User: Which surface of this LytR/AlgR family response regulator from Paenibacillus does my minibinder cover?

Target: MLKIYLLDCDEDHMRRMKDIFGHMPETQVVGCSSNPKIALNEVEALKPDAVFLDIELEGISGLDMSDIIRAKCAAEIVFVTASRHYALHAFEKQAVDYILKPLTADRLLRTIGLLDKRSSLPESRLL

Starting binder: MLSAREVRRRLFEMRQAAQEELEAIMARRDNGEISDEEADDRIVERADRYFDEVLEVLEQLEQ

Structure prediction before any mutation:
Amino acid sequence: MLKIYLLDCDEDHMRRMKDIFGHMPETQVVGCSSNPKIALNEVEALKPDAVFLDIELEGISGLDMSDIIRAKCAAEIVFVTASRHYALHAFEKQAVDYILKPLTADRLLRTIGLLDKRSSLPESRLL
Amino acid sequence: MLSAREVRRRLFEMRQAAQEELEAIMARRDNGEISDEEADDRIVERADRYFDEVLEVLEQLEQ
């Protein structure tokens, strides 16, 4: 059971993500927020396996937010964003995946496979 | 099937190869050979292929 946290300011896309994950029995959305400060507190408390976050957040870049999350917990980072512009930066941040909006169930299958299989390799951040 | 050590080695090599290819795309953009938008598209496409390759290698991990 993969515990998922969602951080995204786009309400329509947040509903889409919840619906897609809700049809995937191997996953559980344990929390979500549109506010980076709230998300950080919740991620620390909930200890999700992965955080799916947009890069274009209010007040802070998701790229910087990913650094802050990783400093505080072991969650893997998956970027889900409308922009193609940040793909190199996301690669350099060693994110598990970089997903262009809109999220689809088929596209998510690779990401879930990466998250599941990476947990089988001890003591390594893989990219 | 591959050992964990072999998987880590192949993932390291694959990441280095992807990094070099991404840097080559950036160099072409910086030289004006391709637009910013075309470079972004090529970077997304190459990174996406890297993630596919990573999954394929991880699926070979010995139990």
């Amino acid at each position: 059971m993969l515990k998922i946290y969602l951080l995204d300011c786009d309400e329509d896309h947040m509903r889409r993500m919840k619906d897609i994950f809700g049809h995937m029995p191997e996953t559980q959305v344990v929390g979500c927020s549109s506010n980076p400060k709230i998300a950080l507190n919740e991620v620390e408390a909930l200890k999700p396996d992965a955080v799916f976050l947009d890069i274009e957040l209010e007040g802070i870049s998701g790229l910087d937010m990913s650094d802050i999350i990783r400093a505080k917990c072991a969650a893997e980072i998956v970027f889900v964003t409308a922009s193609r512009h940040y793909a190199l930066h996301a690669f350099e941040k060693q994110a598990v995946d970089y997903i262009l909006k809109p999220l689809t169930a088929d596209r998510l299958l690779r990401t879930i496979g990466l998250l599941d299989k990476r947990s089988s390799l001890p003591e390594s951040r893989l990219l | 099937m591959l050992s964990a050590r072999e998987v880590r080695r192949r993932l390291f090599e694959m990441r280095q190869a992807a990094q070099e290819e991404l840097e080559a795309i950036m160099a072409r953009r910086d030289n004006g050979e391709i637009s910013d938008e075309e470079a972004d598209d090529r970077i997304v496409e190459r990174a996406d292929r890297y993630f596919d390759e990573v999954l394929e290698v991880l699926e070979q991990l010995e139990q």

Model: Its two helices cover a largely hydrophobic patch around the target's Leu88, Phe91 and Leu114, bordered by Arg84, Arg110 and the C-terminal tail. Every residue named here above position 63 belongs to the target, and the rest to the binder. All structures and binding changes are computed, with no measurement to confirm them.

User: What does L11Y/D48F do?

Model: It is predicted to impair binding severely. In the parent, Leu11 rests against the target's Leu126, and Asp48 forms salt bridges with Arg107 and Arg110. Phenylalanine cannot supply that charge, but the mutant has no reliable modelled placement, so the cause stays open.

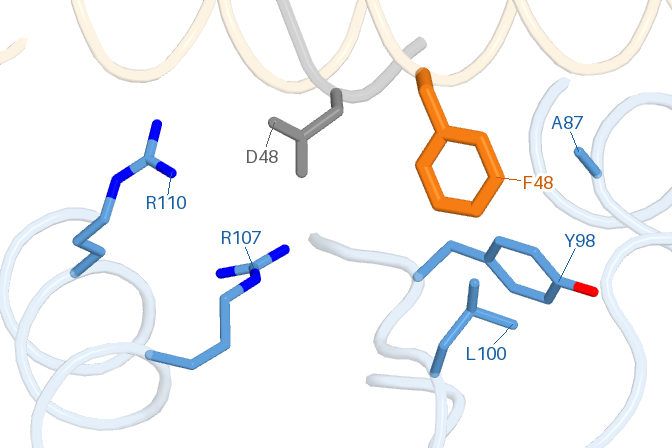
D48F near the target's Arg107 and Arg110, with the old side chain gray, the new one orange and target residues blue. Throughout, dashed lines are the polar contacts of just the one model drawn; the text counts only contacts that most of the models share.

User: And V44I/L55F?

Model: Predicted affinity is much lower. Ile44 keeps the target's Arg84 but trades Ala87 for Leu100. Phe55 touches Gly113 and Leu114, losing leucine's contact with Arg110. The ring may fit poorly against this helix, though either substitution could be responsible.

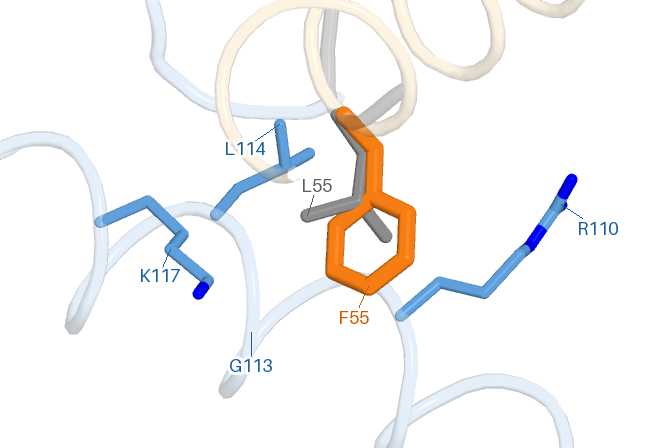
L55F with the target's Arg110, Gly113 and Leu114.

User: How does R15V/V44R/L55G fare?

Model: Predicted binding weakens drastically, and no trustworthy pose emerges. Valine cannot make Arg15's hydrogen bond to the target's Phe91 backbone, arginine at 44 would bring positive charge toward Arg84, and glycine removes Leu55's side chain. Any of these could hurt.

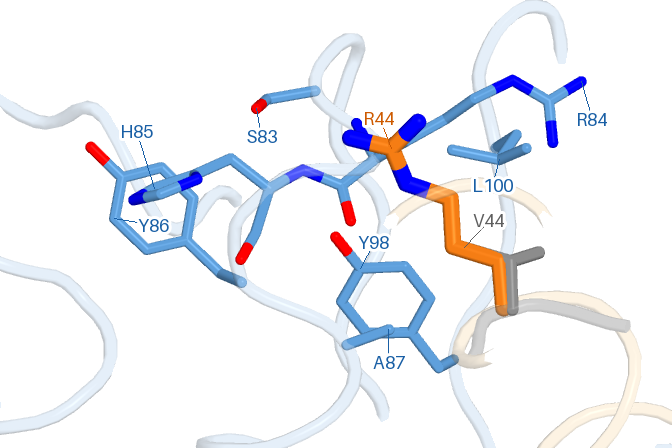
V44R laid onto the parent's pose, near the target's Arg84, Ala87 and Leu100.

User: What about L55V alone?

Model: This is predicted to impair binding greatly, leaving the binder's position uncertain. Leu55 lies against the target's Arg110, Gly113 and Leu114. Valine is shorter and less suited to helices, so it probably cannot preserve that fit.

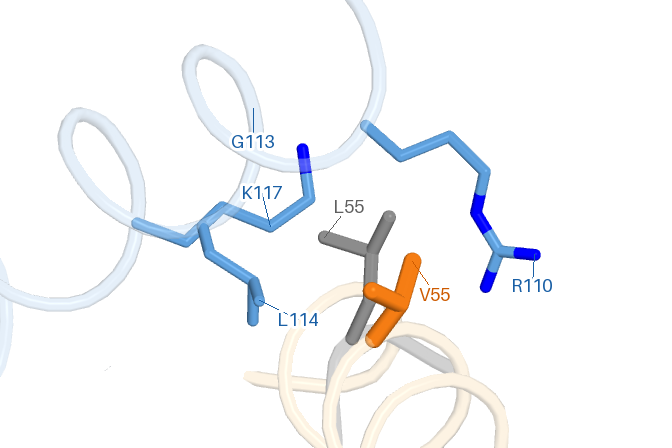
L55V beside the target's Arg110, Gly113 and Leu114.

User: What happens with L11M?

Model: Predicted affinity is essentially unchanged, so the parent stays. Leucine's contact with the target's Leu126 gives way to methionine grazing Arg118 and Leu121, suggesting that the original contact contributes little.

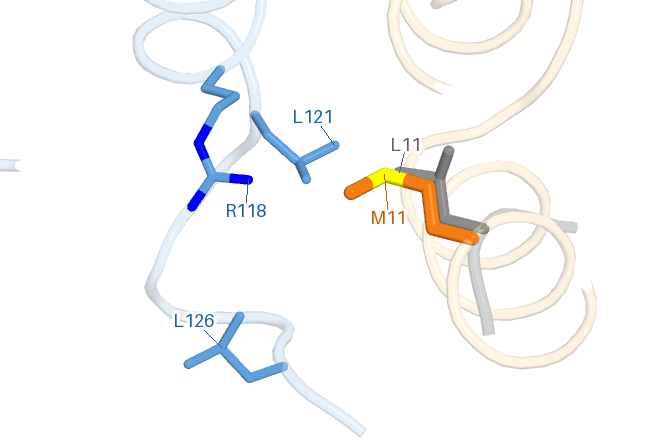
L11M among the target's Arg118, Leu121 and Leu126.

User: And R8Q/L11E/L22P?

Model: Predicted affinity falls steeply. Gln8, like arginine, only brushes the target's Leu121 and Pro122. Glu11 gains a salt bridge with Arg118, and Ala4 meets Pro122. However, Pro22 keeps Leu88 while losing Phe91, and Arg15 also lets go of Phe91. Proline may distort the first helix, though its effect is not isolated.

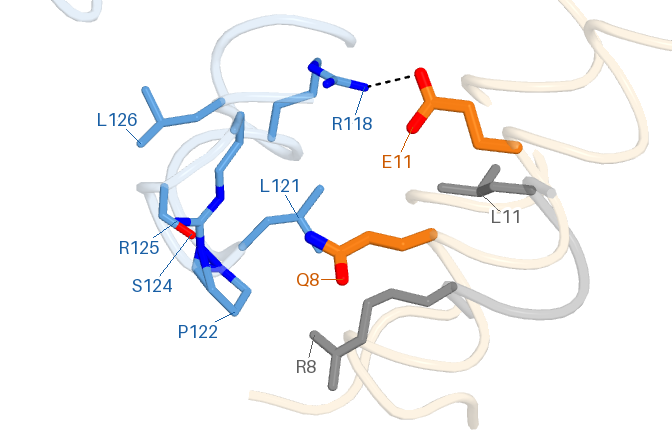
R8Q/L11E near the target's Arg118, Leu121 and Pro122.

User: What does L22W/D48Y give?

Model: A large predicted loss of binding, without a dependable pose. Tryptophan might crowd Leu22's site against the target's Leu88 and Phe91, while tyrosine cannot form Asp48's salt bridges. Their effects cannot be separated.

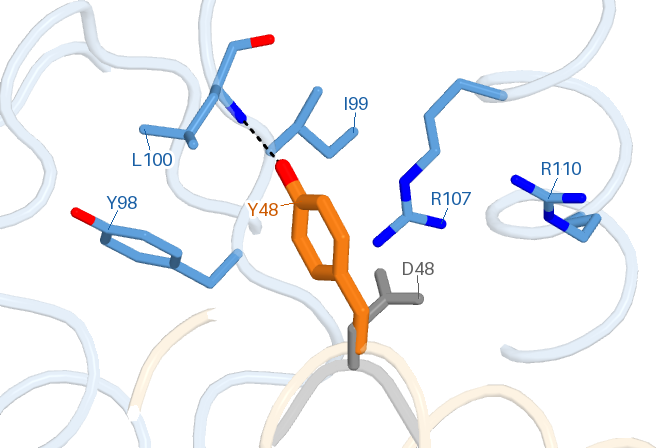
D48Y near the target's Tyr98, Arg107 and Arg110.

User: How about D48E/D52H?

Model: The pair is predicted to impair binding sharply. Both parental aspartates form salt bridges with the target's Arg110, whereas Glu48 and His52 hardly reach it. The bridge to Arg107 and Asp40's packing against His85 also vanish. Glutamate keeps the charge, so geometry may matter too.

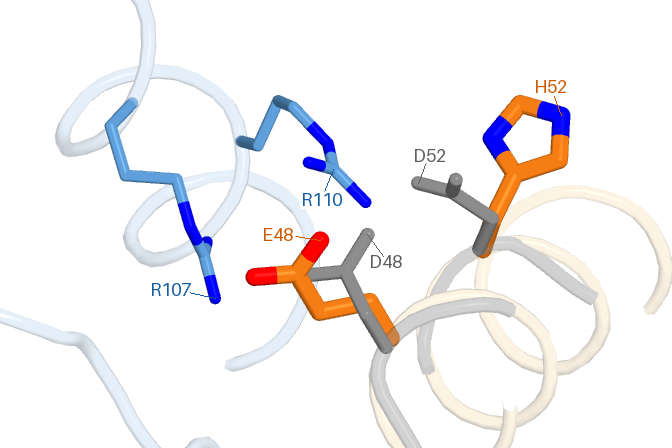
D48E/D52H facing the target's Arg107 and Arg110.

User: And L22D/V44I/D52E?

Model: Predicted affinity is lower. Glu52 preserves the bridge to the target's Arg110, and Ile44 again swaps Ala87 for Leu100. Asp22 retains only Leu88, and Phe91 loses Gln19 while gaining Arg46. A carboxylate in this hydrophobic patch is a plausible, unproven cause.

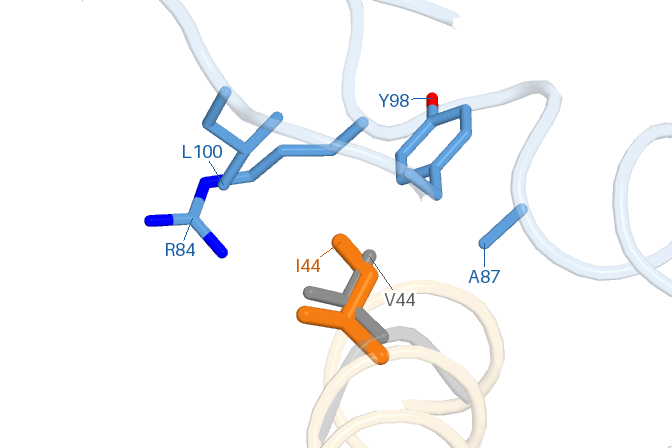
V44I among the target's Arg84, Ala87 and Leu100.

User: What does L55E do?

Model: It is predicted to impair binding heavily. Glu55 touches the target's Arg110 and Leu114 but loses Gly113 and gains no salt bridge. Glu59 meets Lys117, while farther away Asp40 loses His85 and Val44 loses Ala87. Together with L55V, this suggests that the site needs both leucine's shape and its nonpolar character.

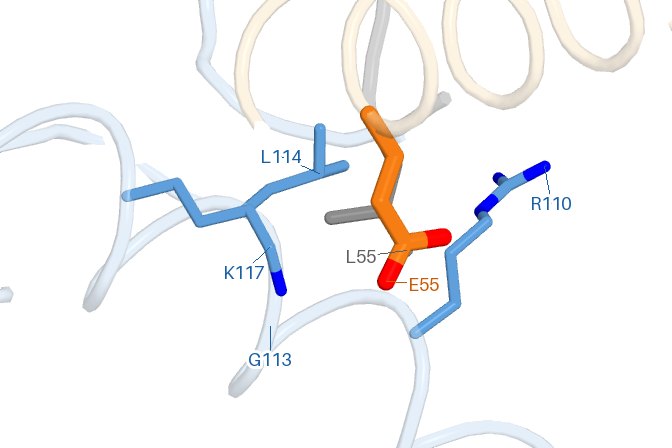
L55E with the target's Arg110, Gly113 and Leu114.

User: What about L22F/M26T?

Model: This is predicted to improve binding, and becomes the parent. Phe22 keeps leucine's partners, the target's Leu88 and Phe91. Thr26 only skims Leu88, where methionine packed, and Val44 loses Ala87. A broader aromatic surface at 22 could explain the gain, but neither substitution is tested alone.

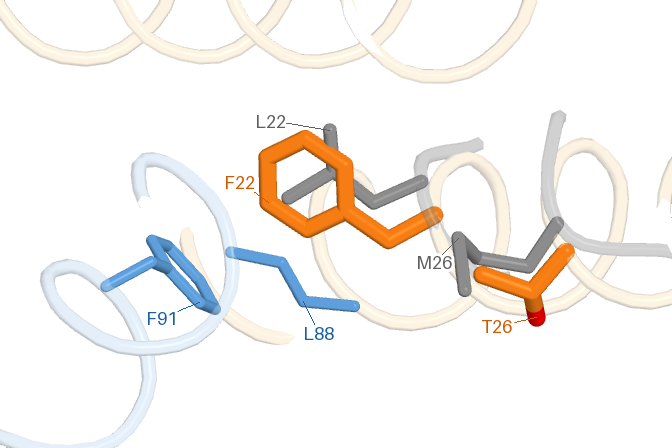
L22F/M26T against the target's Leu88 and Phe91.

User: And L11R on that parent?

Model: Predicted affinity is far lower. Leu11 only lightly touches the target's Leu121 and Leu126, but arginine puts a positive charge close to Arg118. Repulsion is the likely cause: even a position that contributes little can do harm.

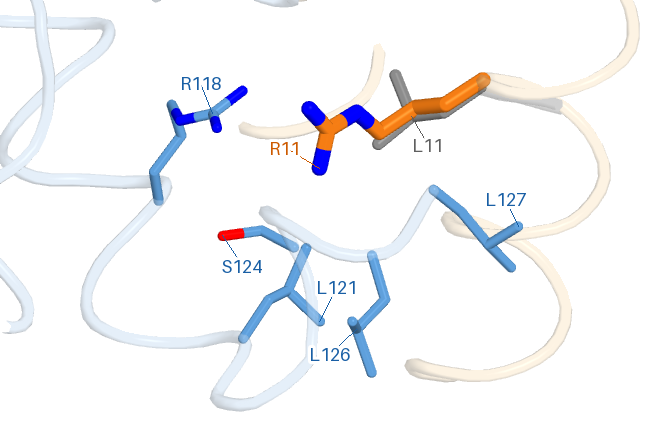
L11R near the target's Arg118, Leu121 and Leu126.

User: How does F22I/L58I fare?

Model: Predicted binding deteriorates greatly, and the binder finds no convincing placement. In the parent, Phe22 covers the target's Leu88 and Phe91, and Leu58 lies along Lys117 and Arg118. Isoleucine branches close to the backbone and might spoil either fit.

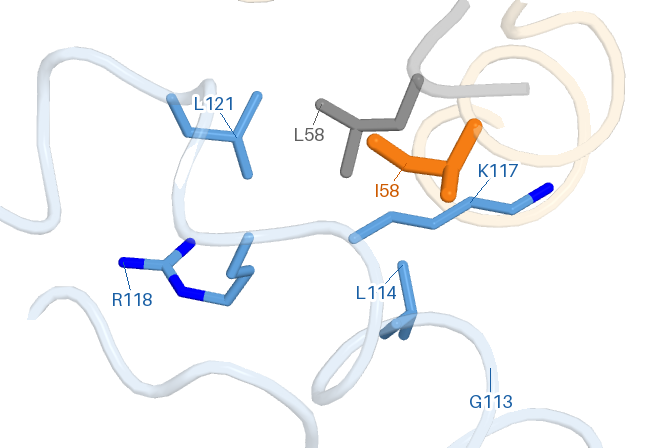
L58I beside the target's Leu114, Lys117 and Arg118.

User: What happens with R8Y?

Model: Predicted affinity is higher, and this mutant becomes the parent. Arg8 packs only against the target's Leu121. Tyr8 adds Pro122, Glu123, Ser124 and Leu127, and hydrogen-bonds to the backbone of Pro122 and Ser124. Ala4 gains Pro122 and Leu127, although Gln19 loses Phe91. Tyrosine seems to suit the tail by offering both a flat packing surface and a hydroxyl.

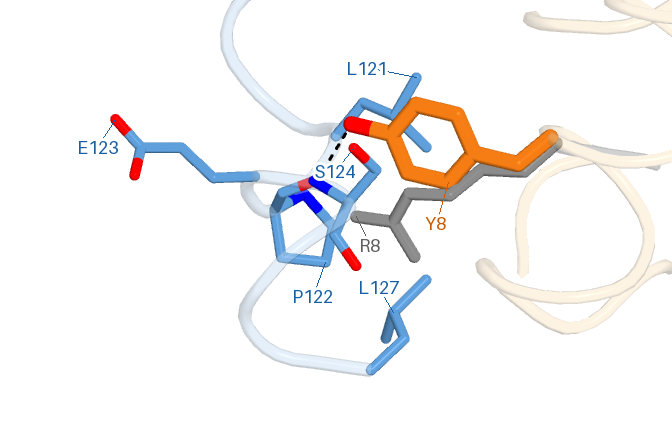
R8Y with the target's Leu121, Pro122, Glu123, Ser124 and Leu127.

User: And S3T/L11M/A47L?

Model: The combination is predicted to improve binding and is carried forward. Position 3 has no lasting target contact before or after, and Met11 grazes Leu121 as leucine does. Ala47 has no steady partner, but Leu47 reaches the target's Ala87, Phe91 and Tyr98. Gln19 regains Phe91, and Phe51 picks up Ala95 and Leu114. Filling a hydrophobic gap at 47 is the likeliest explanation, though not an isolated one.

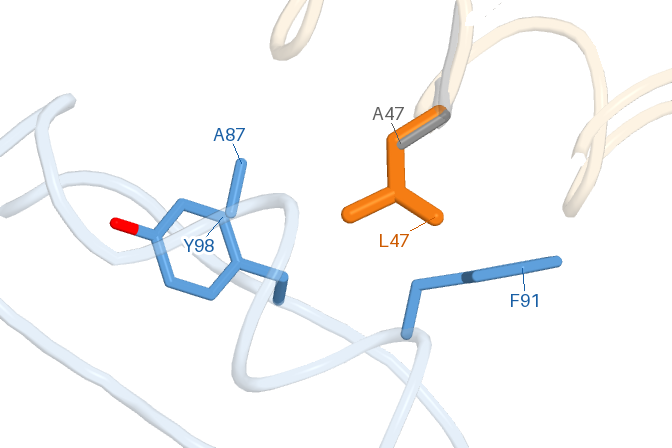
A47L against the target's Ala87, Phe91 and Tyr98.

User: What does A18L/I43T/V44I do?

Model: Predicted affinity drops a long way, so the parent stays. Leu18 still meets the target's Phe91, Thr43 still meets Ala87 and Leu88, and Ile44 adds Leu100 to Arg84. Elsewhere, Ala4 loses Leu127, Tyr8 loses Glu123 and Arg15 loses Gln94. These contacts do not clearly explain so large a decline.

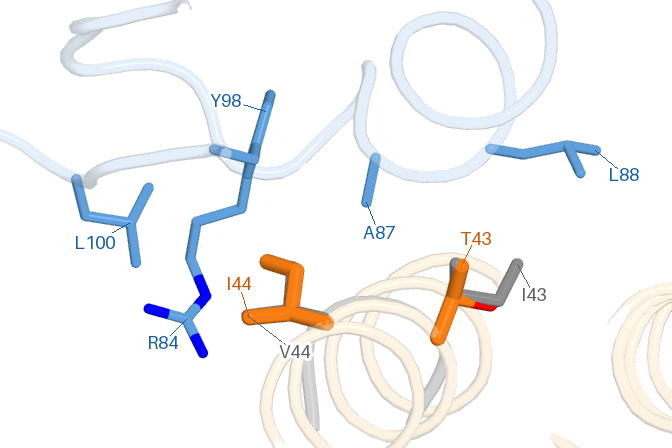
V44I and I43T near the target's Arg84, Ala87, Leu88 and Leu100.

User: Which design is best overall?

Model: The one carrying S3T/R8Y/L11M/L22F/M26T/A47L, with a confidently modelled interface and much higher predicted affinity than the starting binder.

Final binder: MLTAREVYRRMFEMRQAAQEEFEAITARRDNGEISDEEADDRIVERLDRYFDEVLEVLEQLEQ

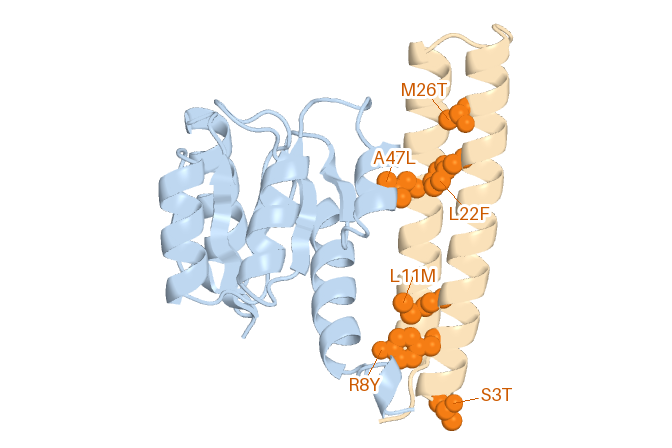
The whole final complex, with the target pale blue, the binder pale orange and side chains that differ from the start as orange spheres.

User: So what does this target want from a binder?

Model: The predictions favor hydrophobic cover around the target's Ala87, Leu88 and Phe91, supplied by the binder's Phe22, Ile43 and Leu47, with Arg15 hydrogen-bonding to the Phe91 backbone. Phe51 and Leu55 extend that cover to Leu114, and Tyr8 engages the tail. Along the positively charged rim, Asp48 and Asp52 pair with Arg110, and Asp41 with Arg84. Single substitutions give the clearest support for tyrosine at 8 and leucine at 55; the rest relies on combinations or modelled contacts.

The predictions argue against valine or glutamate at 55 and arginine at 11, where leucine or methionine is tolerated. Less certainly, they disfavor replacing Asp48, putting proline or aspartate at 22, and enlarging Val44.